The target was a DUF982 domain-containing protein from a Caulobacteraceae bacterium, possibly a single domain of the full protein. Its binding site combined acidic and hydrophobic residues on β-strands with a helical segment near the C-terminus.

Target sequence: MPIQRAYIALISWIDGDVEDADELRVFAESAESAKTLAREIWLRTKAPLWPTCRITSVEAFPPTRLSSLA

Starting binder, an 87-residue helical minibinder: NPLSEEDLRRIEEQGRRIKRLLLAEVLRTGRKNGVDDDDLLEEVFQDSYAAFLASGVDLRDDAAFREAYKRQRGRILRRIREIRRRQ

The two are predicted to dock like this:
Amino acid sequence: MPIQRAYIALISWIDGDVEDADELRVFAESAESAKTLAREIWLRTKAPLWPTCRITSVEAFPPTRLSSLA
Amino acid sequence: NPLSEEDLRRIEEQGRRIKRLLLAEVLRTGRKNGVDDDDLLEEVFQDSYAAFLASGVDLRDDAAFREAYKRQRGRILRRIREIRRRQ
Repeated sequence: MPIQRAYIALISWIDGDVEDADELRVFAESAESAKTLAREIWLRTKAPLWPTCRITSVEAFPPTRLSSLA
Repeated sequence: NPLSEEDLRRIEEQGRRIKRLLLAEVLRTGRKNGVDDDDLLEEVFQDSYAAFLASGVDLRDDAAFREAYKRQRGRILRRIREIRRRQ
């Protein structure tokens, strides 16, 4: 039985002069799986609406690790 | 209050934006440089966020925001390298 854990994923992106990061909550077996899943979700849901955006990095961590994140 | 409700909403949005950007940068830079201690990474994040705020940037000024953020990328890299050197 695969163990799923909650992760916060940060998808950093750029569009011309604009840089930002989107935050997603995903359930995955590992941080690496969480990053892959978050990238896939972002590409499916947000990228079609903003076709000139380009991902620059994806990071994932459990929600209890970096508690200072808003 | 000279700030409109729209101004306050924009400021709050930009405050969340810089937090996301700085945390993402700290995590990426830590990973690339072999620093993965969450307490140390949070310390780097808090330092960069404090320095960003201390710069006095107007969060509504997109060009100033971008420049201040880029300066924090350099600061984050230096702090991560210092941590790595001590390990």

All structures were computed, and the reported changes in binding are a model's predictions for each interface, not measurements. Each mutant was built on, and compared with, the best design up to that point, called the template. Mutations always refer to the binder.

The R17Y/R20N/L27I mutant altered helix 1. Binder Arg17 had hydrogen-bonded to the backbone of target Glu19, Arg20 had formed a salt bridge with target Asp20, and Leu27 had rested on target Glu59, Phe61 and Leu66. The mutant was predicted to bind much less avidly than the template and could not be docked reliably. Removing positive charge opposite an acidic strand was a plausible cause, although the mutations were not separated.

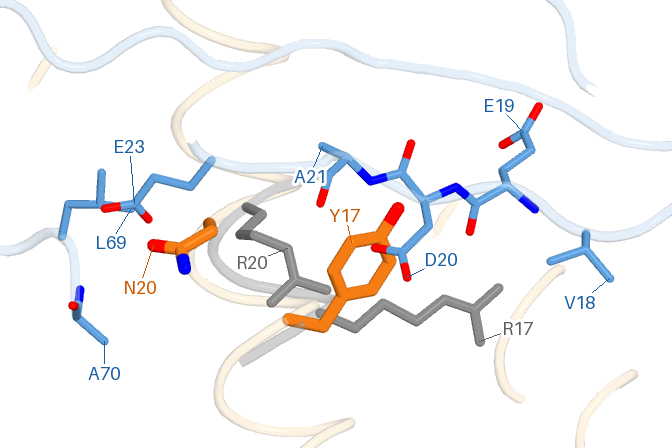
R17Y and R20N overlaid on the template pose near target Glu19, Asp20 and Ala21, with old side chains gray, new ones orange and target residues blue. Dashes in these pictures mark polar contacts in a single prediction; some don't hold up in repeat predictions, and the text doesn't count them.

In R20S/E42Y/R73Y, binder Arg20 and Arg73 had been paired with target Asp20 and Glu19, respectively, while Glu42 had only grazed target Leu66. Predicted affinity fell sharply, and no dependable binding mode emerged. Neither serine nor tyrosine can form a salt bridge, which may explain the loss.

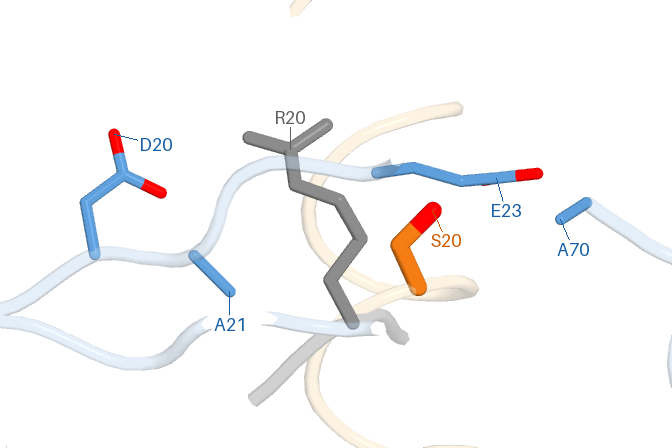
R20S beside target Asp20, Ala21 and Glu23.

R17M/L21Q/E42F replaced binder Arg17 and Leu21, both lying against target Glu19 and Asp20, along with the peripheral Glu42. The complex was expected to form far less readily, and its geometry was uncertain. Lost charge at position 17 or poorer packing by glutamine could have been responsible.

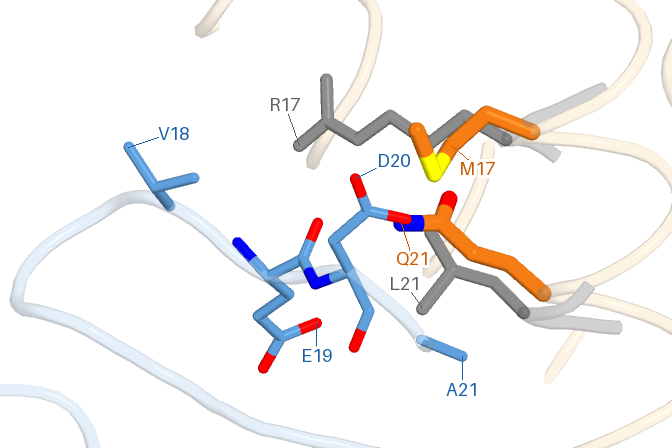
L21Q and R17M overlaid on the template pose near target Glu19 and Asp20.

L27A shortened the binder leucine that touched target Glu59, Phe61 and Leu66. This mutant was predicted to bind about as avidly as the template, which was kept. Ala27 still met Glu59 and Phe61 but no longer reached Leu66, suggesting that a small nonpolar side chain sufficed.

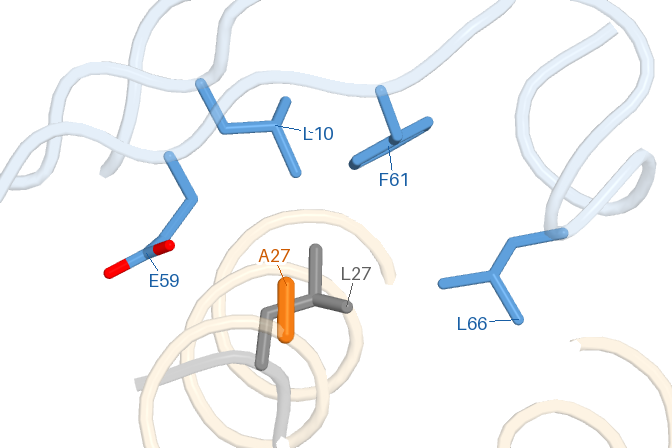
L27A beside target Leu10, Glu59, Phe61 and Leu66.

R17M/K19M/E42A changed binder Arg17, at target Glu19 and Asp20, together with Lys19 and Glu42, which lightly brushed the target's C-terminal segment. Modelled affinity dropped steeply, leaving no trustworthy pose. Arg17 had the most substantial contacts of these residues, making its replacement the likeliest cause.

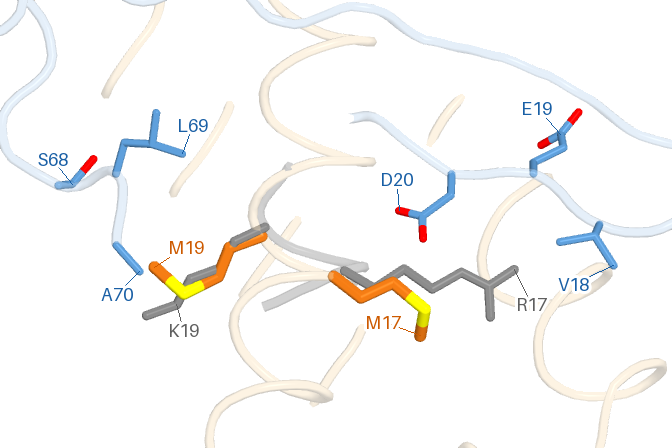
R17M and K19M overlaid on the template pose near target Glu19, Asp20, Leu69 and Ala70.

F45A removed an aromatic ring from binder helix 2 that had no consistent contact with the target. The complex was predicted to form more readily, and this mutant became the template. Ala45 made no consistent contact either, but binder Glu42 now lay against target Leu66, while Arg28 lost its packing with target Glu59. The benefit was presumably indirect, perhaps through a small shift of helix 2.

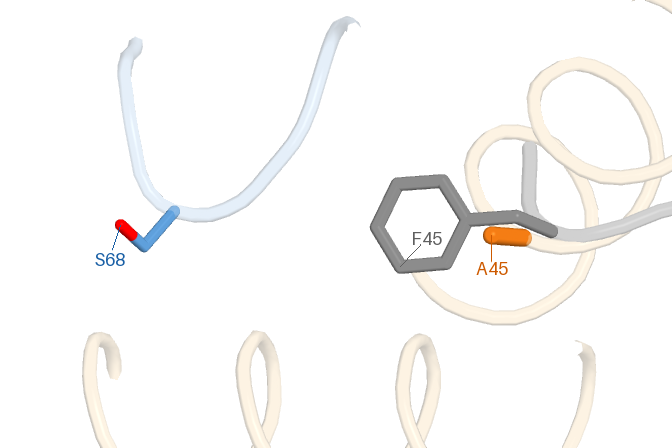
F45A near target Ser68.

In R31L/D39Q, binder Arg31 had formed a salt bridge with target Glu59 and a hydrogen bond to the Ala60 backbone, and Asp39 had paired with target Arg65. The mutant was expected to bind far less avidly than the template, and the model could not place it with confidence. Neutralizing these complementary charges probably contributed, though their separate roles were unresolved.

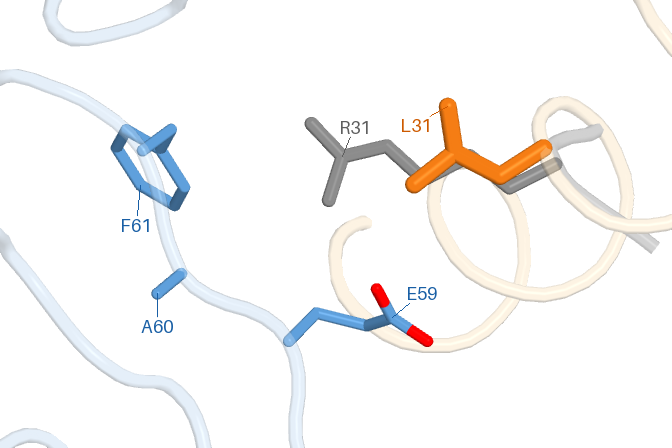
R31L beside target Glu59, Ala60 and Phe61.

R20M/D38K replaced binder Arg20, the partner of target Asp20 and Ala21, and binder Asp38, the partner of target Arg65. Computed affinity fell markedly, with no reliable pose. Methionine could not pair with Asp20, and lysine may have been repelled by Arg65.

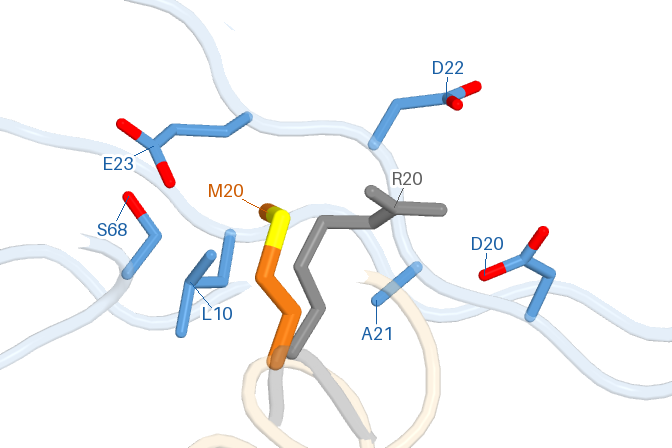
R20M overlaid on the template pose near target Asp20, Ala21 and Asp22.

D38P/Y69W/R71E exchanged the same salt-bridging Asp38 along with two residues of binder helix 3: Tyr69, which just reached target Glu19, and Arg71, which had no regular target contact. The complex was expected to form more readily, and all three mutations were carried forward. Trp69 packed against and hydrogen-bonded to target Glu19, Pro38 only skimmed target Leu66, and Glu71 stayed off the interface. The larger indole ring may have supplied the gain, or proline may have suited the start of helix 2. Either way, the Asp38 salt bridge appeared dispensable.

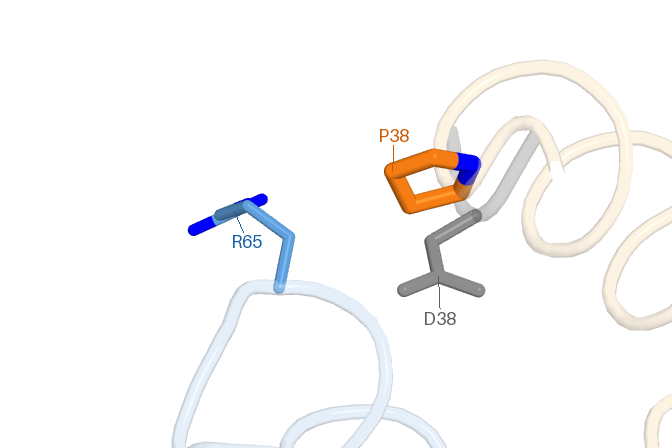
D38P beside target Arg65.

In E42R/R73H, binder Glu42 had rested on target Leu66, and Arg73 had paired with target Glu19. The mutant was predicted to bind much less avidly than the template and lacked a well-defined pose. Histidine, shorter and mostly uncharged, probably could not sustain the salt bridge, and Arg42 may have added unfavorable charge near target Arg65.

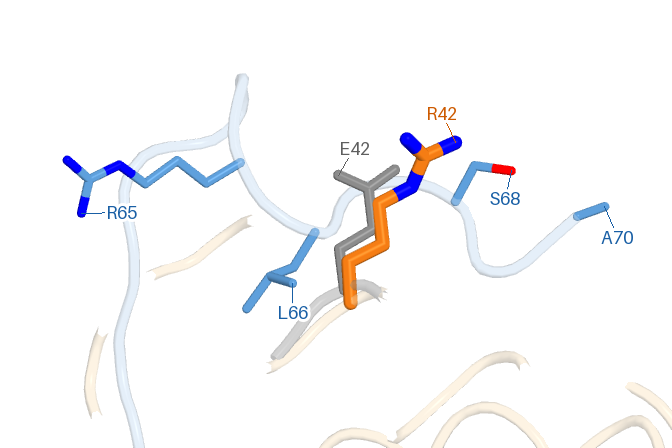
E42R near target Arg65, Leu66 and Ser68.

L27N placed an amide where binder Leu27 had contacted target Glu59, Phe61 and Leu66. Predicted affinity declined steeply, and the docking became unreliable. Since the smaller alanine had been tolerated, lost bulk was an unlikely explanation. Burying a polar group against Phe61, or asparagine's poor helix propensity, fitted better.

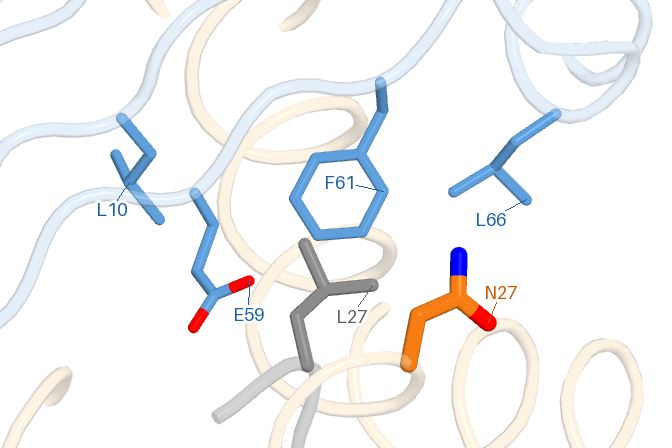
L27N beside target Leu10, Glu59, Phe61 and Leu66.

R17H/L27R/E42Y changed binder Arg17, on the target's Glu19 backbone, and Leu27 and Glu42, both touching target Leu66. The modelled complex formed far less readily and had no dependable geometry. Losing Arg17 and placing a charge on the hydrophobic patch were both plausible causes.

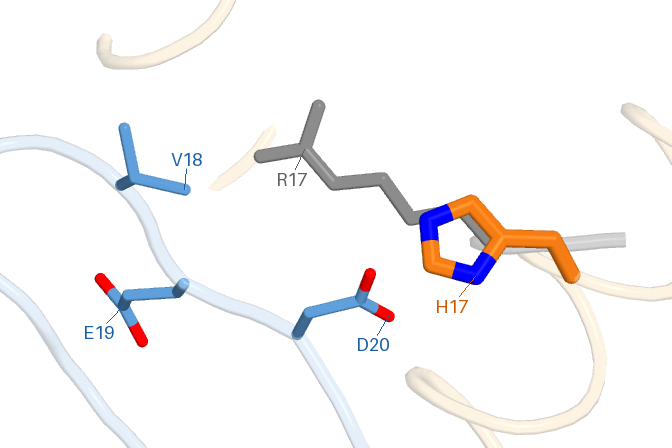
R17H overlaid on the template pose near target Val18, Glu19 and Asp20.

L27A/E42S/R73K shortened the same two binder neighbors of target Leu66 and replaced the arginine paired with target Glu19. The mutant was expected to bind more avidly than the template and took its place. Ala27 retained Glu59 and Phe61, Ser42 only grazed Leu66, and Lys73 preserved the salt bridge. Binder Leu22 gained contact with target Leu69 and the Asp36 backbone hydrogen-bonded to target Arg65, while binder Leu23 lost touch with target Leu10 and Phe61. Smaller side chains may have let the helices settle differently, but no single mutation could be credited, and L27A alone had been neutral in an earlier template.

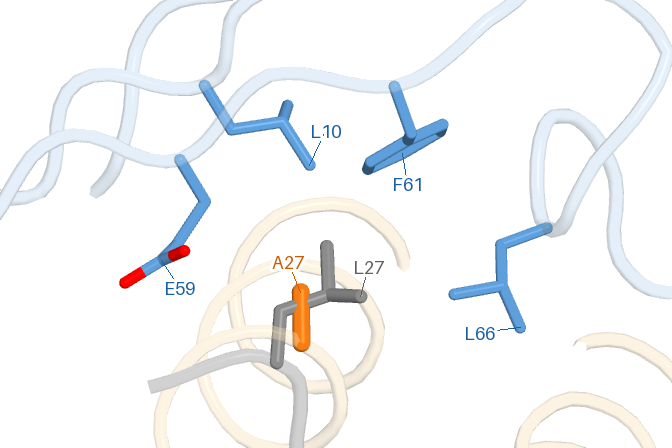
L27A near target Leu10, Glu59, Phe61 and Leu66.

R17D/D36E/Q46E altered binder Arg17, at target Glu19 and Asp20; the loop residue Asp36, whose backbone bonded to target Arg65; and Gln46, which lay on target Leu69. Computed affinity fell sharply, and no credible pose remained. Aspartate at position 17 would face acidic residues, so repulsion was a likely contributor.

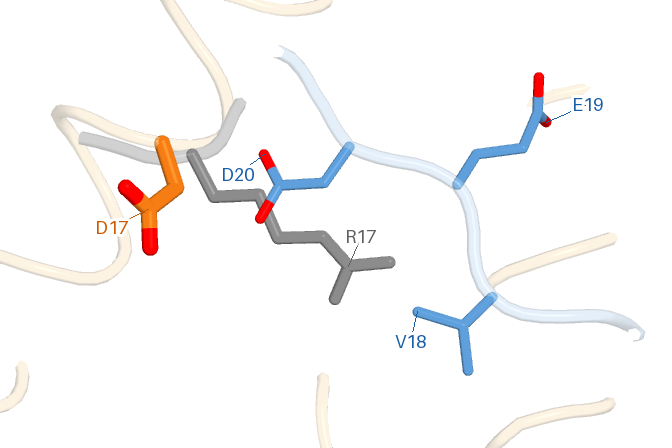
R17D overlaid on the template pose near target Val18, Glu19 and Asp20.

In K19R/L23I, binder Lys19 had touched target Leu69, and Leu23 had touched target Leu66 and Leu69. The complex was predicted to form more readily, and this mutant became the template. Arg19 kept the Leu69 contact and added a salt bridge with target Glu23 and hydrogen bonds to the backbone of Ser67 and Leu69. Ile23 packed against target Leu10, Phe61, Leu66, Ser67 and Leu69. Binder Val26, Pro38 and Asp39 engaged target Leu66, Thr64 and Arg65, respectively, while Asp36 and Pro38 lost their contacts with Arg65. The branched guanidinium group and the better-fitting isoleucine may both have helped tie the target's strands and C-terminal segment to helix 1.

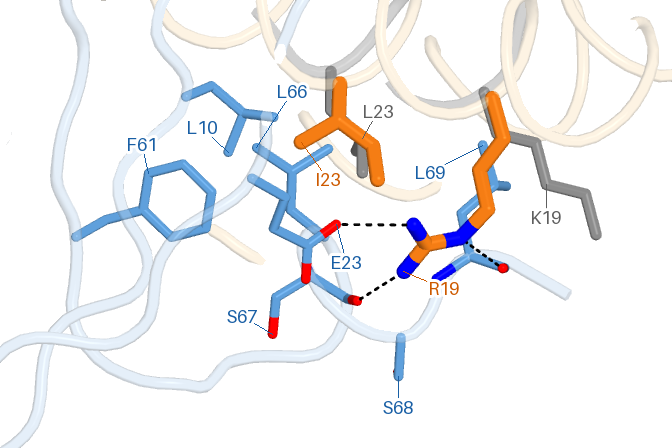
L23I and K19R among target Leu10, Glu23, Phe61, Leu66, Ser67 and Leu69.

R17K exchanged one basic residue for another where binder Arg17 hydrogen-bonded to the backbone of target Glu19 and packed against Asp20. The mutant was predicted to bind much less avidly than the template. Lys17 nevertheless kept those interactions, and binder Arg20 gained contact with target Asp22, so the contacts did not explain the decline. Positive charge alone was apparently insufficient at this position.

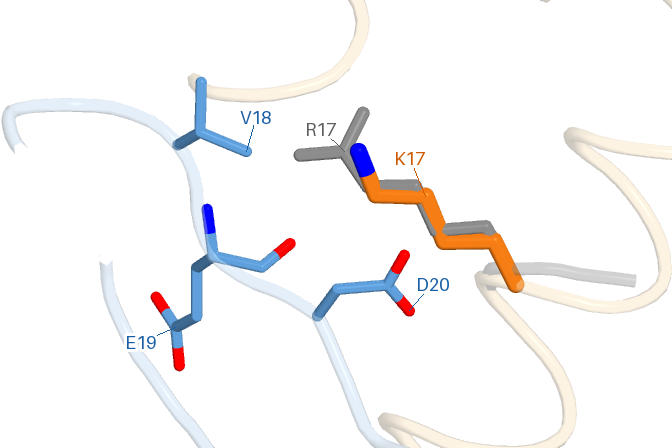
R17K beside target Val18, Glu19 and Asp20.

The best design overall was therefore the K19R/L23I mutant, which carried K19R/L23I/L27A/D38P/E42S/F45A/Y69W/R71E/R73K relative to the start. Its interface was modelled with confidence, and it was predicted to bind far better than the starting binder.

Final sequence: NPLSEEDLRRIEEQGRRIRRLLIAEVARTGRKNGVDDPDLLSEVAQDSYAAFLASGVDLRDDAAFREAWKEQKGRILRRIREIRRRQ

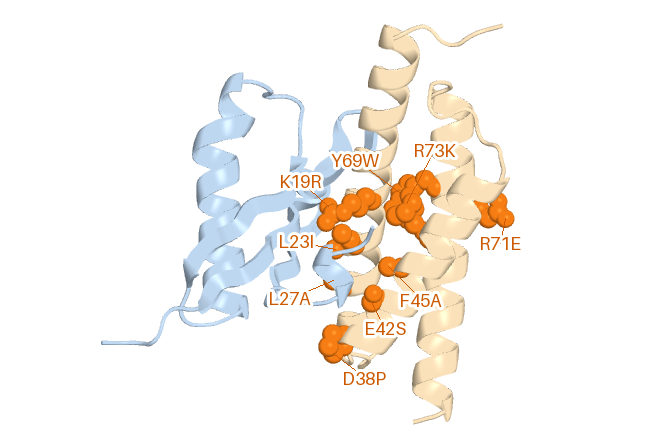
The final complex, with the target pale blue, the binder pale orange and side chains that differ from the start shown as orange spheres.

The predictions favored a binder that met the target's acidic residues with basic side chains and its hydrophobic patch with nonpolar ones. Helix 1 carried most of the interface, with Arg17 on the target's Glu19 backbone, Arg19 at Glu23, Arg20 at Asp20 and Arg31 at Glu59. The evidence was clearest for Arg17, where even lysine failed; the others were changed only in combination. Over target Leu10, Phe61, Leu66 and Leu69, the favored arrangement was isoleucine at binder position 23 and alanine at 27, where leucine also served.

In helix 3, the predictions favored tryptophan at 69 and lysine or arginine at 73, both facing target Glu19. In helix 2, they favored compact residues at 38, 42 and 45, with Asp39 retained opposite target Arg65. The changes to avoid were any replacement of Arg17, a polar residue at 27 and, less certainly, loss of positive charge at 20, 31 or 73.